Editing an antibody interface with SHANK2

The starting design is an antibody Fv whose heavy and light chains both rest against helices and loops of a segment of SH3 and multiple ankyrin repeat domains protein 2 (SHANK2). All structures and binding effects here are predicted by computation, not measured in a laboratory.

Starting design: VH: QVQLVQSGAEVKKPGASVKVSCRASGYDLASEYSSWVRQAPGQGLEWMGWILARLNMKDYSQKLQGRVTMTTDTSTNTVYMELRTLQSDDTAVYYCARRLYTGGEDNASRGMDVWGQGTTVTVSS VL: DVVMTQSPLSLPVTLGQPASISCRSSQSLLFSNGKSYLNWFQQGPGQSPRRLIYKGSNRDSGVPDRFSGSGSGTDFTLKISRVEAEDVGVYYCMQDLYSTRTFGGGTKVEIK

Target: TKPVHLWTKPDVADWLESLNWGEHKEAFMDNEIDGSHLPNLQKEDLIDLGVTRVGHRMNIERALKQLLDR

A model of the two together, with the target as the first chain:
Amino acid sequence: TKPVHLWTKPDVADWLESLNWGEHKEAFMDNEIDGSHLPNLQKEDLIDLGVTRVGHRMNIERALKQLLDR
Amino acid sequence: QVQLVQSGAEVKKPGASVKVSCRASGYDLASEYSSWVRQAPGQGLEWMGWILARLNMKDYSQKLQGRVTMTTDTSTNTVYMELRTLQSDDTAVYYCARRLYTGGEDNASRGMDVWGQGTTVTVSS
Amino acid sequence: DVVMTQSPLSLPVTLGQPASISCRSSQSLLFSNGKSYLNWFQQGPGQSPRRLIYKGSNRDSGVPDRFSGSGSGTDFTLKISRVEAEDVGVYYCMQDLYSTRTFGGGTKVEIK
């Protein structure tokens, strides 16, 4: 229920866990990805953060679009 | 080899602005976090914010929101911190520091690991 | 903002003896990976700060093994097993679990 732009770094990690992508949570945490920075992430940034499998990246990108469109 | 060199001391009046520079050598400044920390005379450390130019990301401490701006100049490999509407309690030594952007690498070194020498800013009427 | 409280404010020590510095946070710093996002910094007289410990207990590169960090959640300790003359200075804890970083007030270590 909290607006995405107010999400803390731990909130972003919880969101990744809910998608079964918790393996990426430490990279997101350690690289400052909170709710204010989520809209700035591009495909290249996800790869750089270690989301290198195409299926994982496509799912995160889709979830991110759904999240930010709402 | 890796080094941060800051601009010289400044004396300012209340209401003025100051812009401190921090030039990096030995690495591409735009690809790493540049953080700013200040220390008032006889007091502890206070985090001010950070900037990461390559990802167009920045964060400022809530206390300083609206008064601080951090920018980079990639042609000179330099980061700037500008603090506006100076007050006497802004008198401090201002430090810049590098913090590595590690991406998805399993690396432990995440803190502010290379520091500039500090820039004394004195605000007096 | 997370409030970080250090004790003691001043710690006179005898060379070769152990020293212990406490840091308490107003909120848990424990992340779901089992690590606490608590750092320790050292600032010698007239010098820039230097990181010693990150994520609660990990020594930074080049930091002597006489320095150790412990604790989890809200209570943290920095220990120096045998204080040397070069260890004089002010020690700060800092949390980076949240975007807005906060430092403790500092503990001044002096040789008595």

Residues are numbered sequentially along each chain, not by an antibody scheme. The heavy chain covers target Asn31, Glu32 and His37 and reaches Asp45 and Asp48. The light chain lies over target Pro10 and Met29 and makes polar contacts with target Glu26, Asp30, Glu32 and Asp34. Each variant is made from, and compared with, the baseline, meaning the best design so far.

Heavy Arg99, in CDR-H3, lies against target Glu32 and forms a salt bridge with it. Does heavy Arg99 to Glu weaken or strengthen predicted binding?

Result: Weakens, by a large margin. No reliable bound arrangement emerges, so there are no new contacts to read. The edit probably replaces an attraction with repulsion between two carboxylates. Arginine stays.

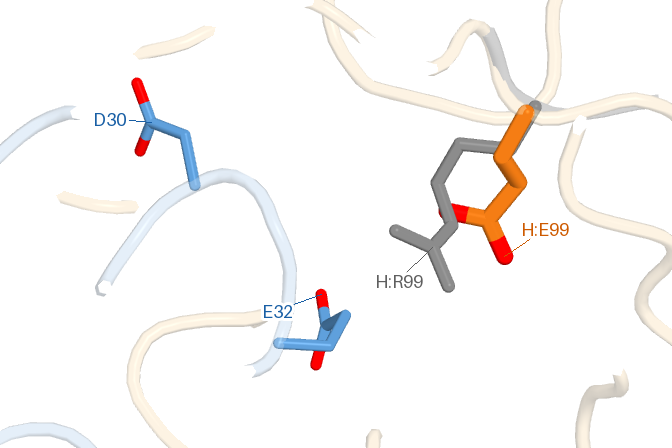
Heavy Arg99 to Glu near target Asp30 and Glu32, with the old side chain gray, the new one orange and target residues blue. Dashes in these pictures mark polar contacts in a single prediction; the text counts only contacts that most of the models share.

Heavy Asp59, in CDR-H2, sits close to another negative charge, target Asp34. Is heavy Asp59 to Arg expected to help or hurt?

Result: Hurts. The arginine forms a salt bridge with target Asp34 and a hydrogen bond to target Ser36, while light Ser32 loses a backbone hydrogen bond to target Lys25. The local contacts look favorable and do not explain the decline. Aspartate stays.

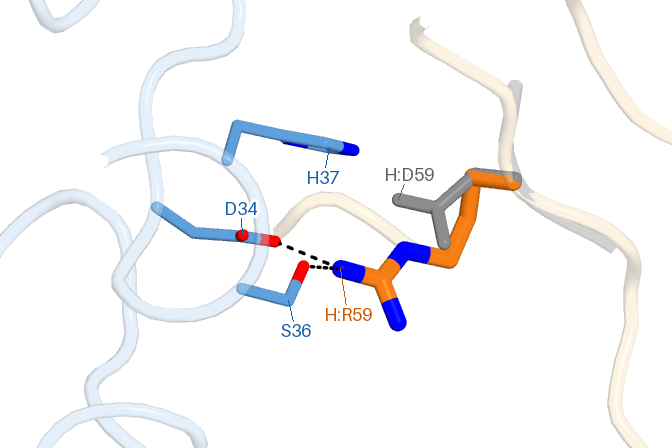
Heavy Asp59 to Arg, with target Asp34, Ser36 and His37.

Heavy Gly103, in CDR-H3, hydrogen-bonds through its backbone to target Asn31. With heavy Gly103 to Pro, is predicted binding increased, decreased or unchanged?

Result: Essentially unchanged. Proline touches target Asp48 and Leu49, but the bond to Asn31 goes, as do backbone bonds from heavy Gly104 to target Asp48 and light Ser32 to target Lys25. New packing may offset lost hydrogen bonding. The baseline keeps glycine.

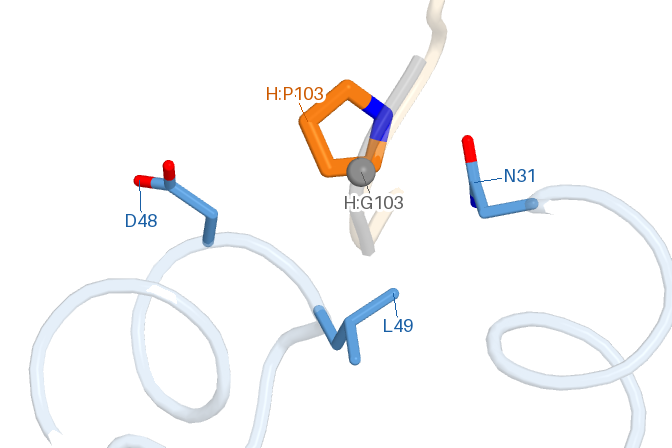
Heavy Gly103 to Pro, with target Asn31, Asp48 and Leu49.

Heavy Trp50, in CDR-H2, rests against target Glu32 and His37. Does heavy Trp50 to Glu weaken or strengthen modelled binding?

Result: Weakens greatly, and the binder can no longer be placed with confidence. Removing a broad aromatic surface and putting an acid beside target Glu32 probably both contribute. The edit is dropped.

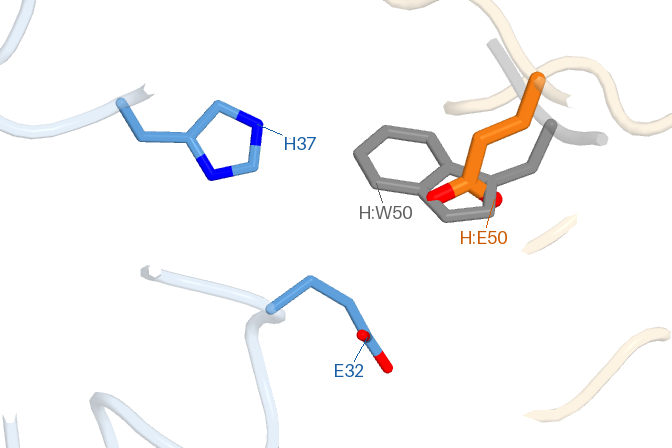
Heavy Trp50 to Glu, with target Glu32 and His37.

Light Leu97, in CDR-L3, contacts target Pro10 and Met29. Does light Leu97 to Tyr help or hurt predicted binding?

Result: Helps, and this variant becomes the baseline. Tyrosine meets the same residues, and its flat ring may cover this nonpolar patch more fully. Elsewhere, light Lys35 settles against target Glu26, and light Ser32 loses its backbone bond to target Lys25.

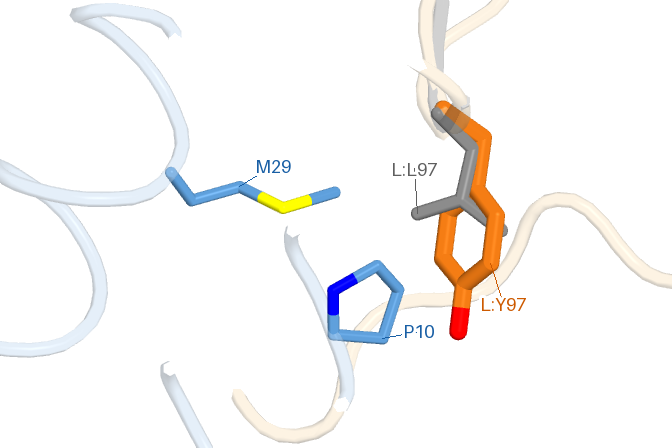
Light Leu97 to Tyr, with target Pro10 and Met29.

Light Tyr97 now covers target Pro10 and Met29. Does light Tyr97 to Phe leave computed binding increased, decreased or unchanged?

Result: About unchanged. Phenylalanine keeps both contacts without a hydroxyl, suggesting that the ring supplies the advantage over leucine. Tyrosine is carried forward.

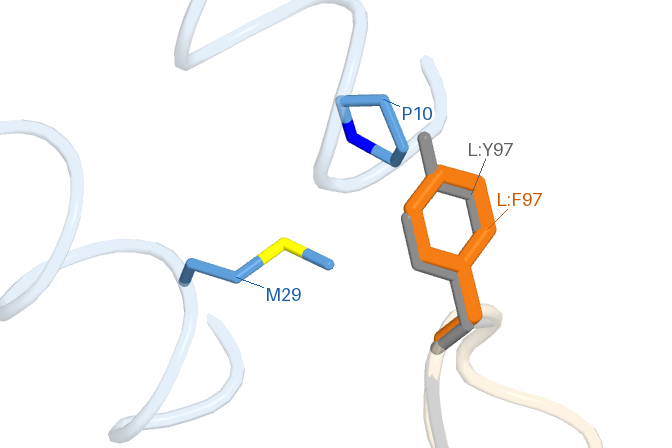
Light Tyr97 to Phe, with target Pro10 and Met29.

In the baseline, light Asn33 of CDR-L1 hydrogen-bonds to target Glu26. Does light Asn33 to Thr weaken or strengthen predicted binding?

Result: Neither; it holds about steady. Threonine trades the bond for packing against target Lys25 and Glu26, and light Tyr98 loses touch with target Pro10. The hydrogen bond appears replaceable, though asparagine stays.

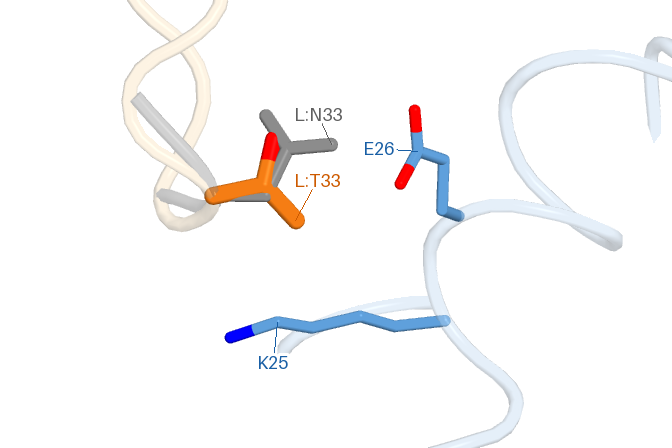
Light Asn33 to Thr, with target Lys25 and Glu26.

Heavy Ala108, in CDR-H3, has no persistent contact with the target. Is heavy Ala108 to Ser predicted to help or hurt?

Result: Neither. Serine also finds no lasting partner, which probably explains why it matters little. Light Tyr98 again leaves target Pro10, and the baseline stands.

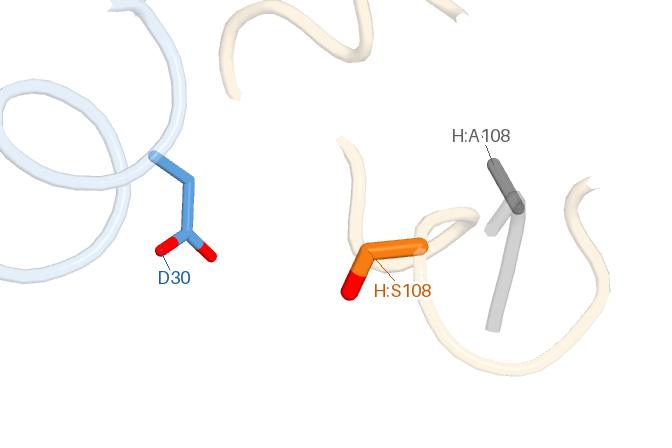
Heavy Ala108 to Ser near target Asp30, with the old binder overlaid on the new pose.

Heavy Tyr33, in CDR-H1, lies against target Asn31 and Glu32 and hydrogen-bonds to the Asn31 backbone. After heavy Tyr33 to Lys, is modelled binding increased, decreased or unchanged?

Result: Decreased. Lysine touches target Glu32 and forms a salt bridge with it, but gives up Asn31. Heavy Met57 also loses target Glu32, and backbone bonds from heavy Lys58 to target His37 and heavy Gly103 to target Asn31 disappear. Since Glu32 already pairs with heavy Arg99 and light Arg101, another positive charge probably cannot repay these losses. Tyrosine stays.

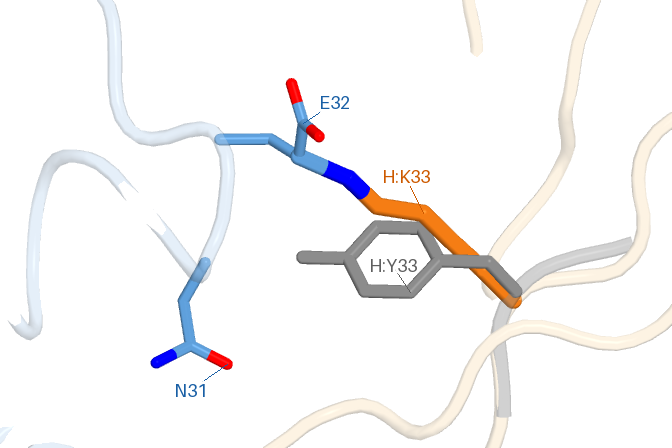
Heavy Tyr33 to Lys, with target Asn31 and Glu32.

Heavy Gly103 still makes its backbone bond to target Asn31. Does heavy Gly103 to Phe weaken or strengthen computed binding?

Result: Neither, so glycine remains. The ring contacts target Asn31, Asp45, Asp48 and Leu49, heavy Gly104 takes over the bond to Asn31, and heavy Leu55 and Met57 reach target Asn40. However, heavy Tyr101 loses its packing against target Asn31 and Asp48, and heavy Met57 leaves target Glu32. The gains and losses seem to cancel.

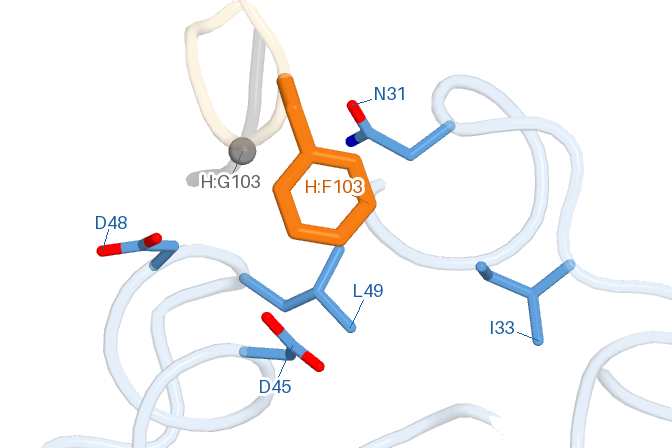
Heavy Gly103 to Phe near target Asn31, Asp45, Asp48 and Leu49, with the old binder overlaid on the new pose.

Light Ser99, in CDR-L3, hydrogen-bonds to target Asp34. Does light Ser99 to His help or hurt predicted binding?

Result: Hurts badly. Histidine only grazes target Lys9 and Asp34, heavy Thr102 loses its backbone bond to target Asn31, and light Tyr98 slips off target Pro10. The bulkier ring probably cannot reproduce the geometry of serine's short hydrogen-bonding side chain. The edit is dropped.

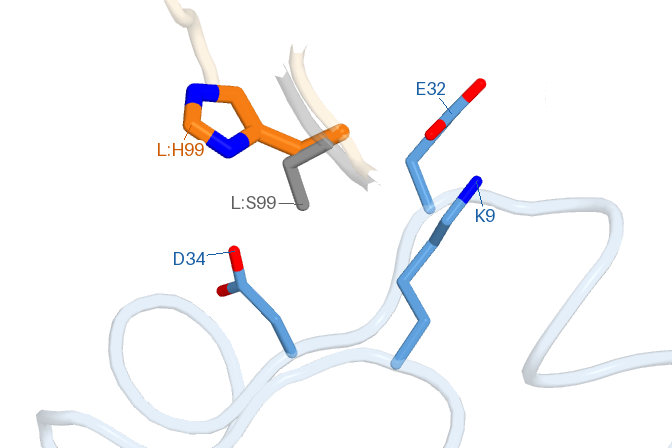
Light Ser99 to His, with target Lys9, Glu32 and Asp34.

Heavy Met57, in CDR-H2, nestles against target Glu32, Ile33 and His37. With heavy Met57 to Trp, is expected binding increased, decreased or unchanged?

Result: Roughly unchanged. Tryptophan keeps target Ile33 and His37 and exchanges Glu32 for Leu41. Heavy Leu55 loses target Asp45, and heavy Arg99 loses a hydrogen bond to the target Asp30 backbone. The site seems to accept more hydrophobic bulk without profiting from it, and methionine stays.

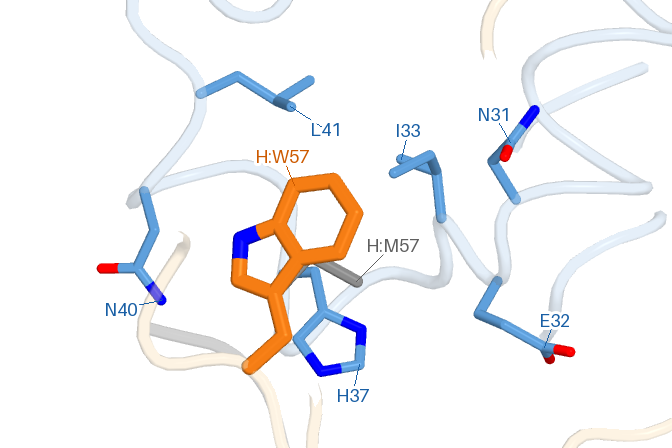
Heavy Met57 to Trp, with target Glu32, Ile33, His37 and Leu41.

Heavy Asn56, also in CDR-H2, makes no consistent target contact. Does heavy Asn56 to Arg weaken or strengthen predicted binding?

Result: Strengthens, and the edit joins light Tyr97 in the baseline. Arginine forms a salt bridge with target Asp45, probably because it has the reach and charge that asparagine lacks. The gain comes despite lost packing between heavy Met57 and target Glu32, light Lys35 and target Glu26, and light Tyr98 and target Pro10.

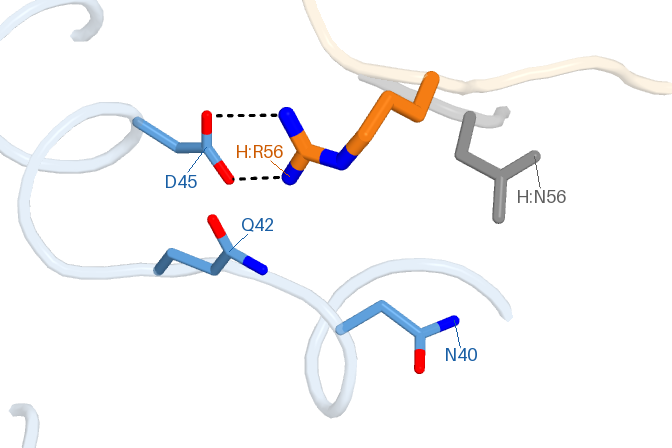
Heavy Asn56 to Arg, with target Asn40, Gln42 and Asp45.

Light Ser99 retains its hydrogen bond to target Asp34 in this baseline. Is light Ser99 to Pro expected to help or hurt?

Result: Hurts severely. Proline holds no stable target contact. Heavy Tyr101 loses its bond to target Asp48 and its contact with target Leu49, and heavy Gly103 loses its bond to target Asn31, although heavy Met57 and light Lys35 regain their packing. Proline may distort the loop, but it shares with histidine the loss of the hydrogen bond to Asp34, a likely common cause. Serine stays.

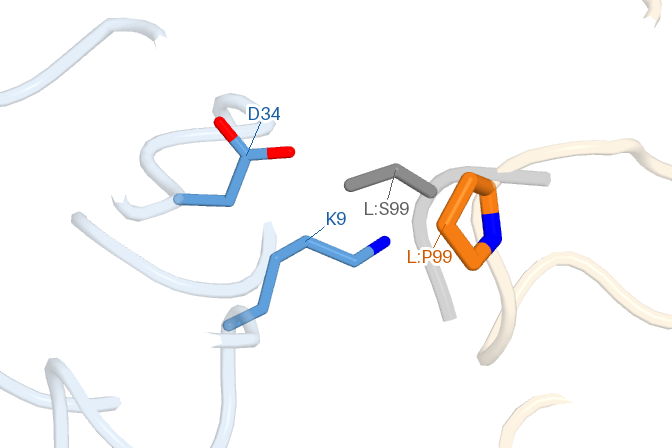
Light Ser99 to Pro, with target Lys9 and Asp34.

Light Tyr37, in CDR-L1, leans on target Met29 and Asp30 and hydrogen-bonds to the latter. Does light Tyr37 to His leave predicted binding increased, decreased or unchanged?

Result: About unchanged. Histidine keeps only the Met29 contact. Target Asp30 still has a salt bridge with light Lys55, which may soften the loss. The baseline keeps tyrosine.

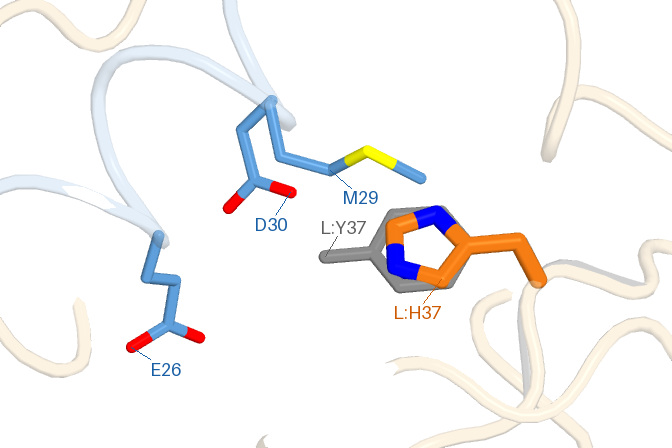
Light Tyr37 to His, with target Glu26, Met29 and Asp30.

The best design overall combines light Leu97 to Tyr with heavy Asn56 to Arg. It is predicted to bind far better than the starting design, and its interface is modelled with confidence.

Final design: VH: QVQLVQSGAEVKKPGASVKVSCRASGYDLASEYSSWVRQAPGQGLEWMGWILARLRMKDYSQKLQGRVTMTTDTSTNTVYMELRTLQSDDTAVYYCARRLYTGGEDNASRGMDVWGQGTTVTVSS VL: DVVMTQSPLSLPVTLGQPASISCRSSQSLLFSNGKSYLNWFQQGPGQSPRRLIYKGSNRDSGVPDRFSGSGSGTDFTLKISRVEAEDVGVYYCMQDYYSTRTFGGGTKVEIK

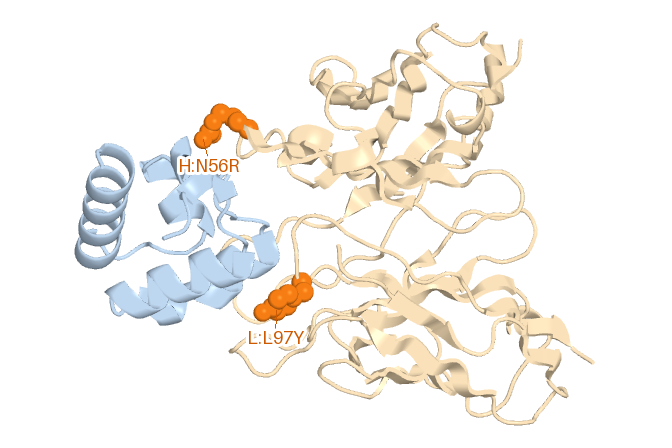
The final complex, with the target pale blue, the binder pale orange, and the edited side chains, light Tyr97 and heavy Arg56, as orange spheres.

Against this acidic surface, the predictions favor well-placed positive charges: heavy Arg99 at target Glu32 and heavy Arg56 at target Asp45. They also favor aromatic side chains, with heavy Tyr33 and Trp50 around target Asn31, Glu32 and His37, and tyrosine or phenylalanine at light position 97 over target Pro10 and Met29. Light position 99 appears to need a small hydrogen-bond donor, serine, facing target Asp34. Heavy positions 57, 103 and 108 and light positions 33 and 37 tolerate the edits tried without clear gain.

The predictions argue against acids at heavy positions 50 and 99, and against histidine or proline at light position 99. They also warn against adding positive charge wherever an acid is near: lysine at heavy position 33 and arginine at heavy position 59 each form a salt bridge, yet both lower predicted binding.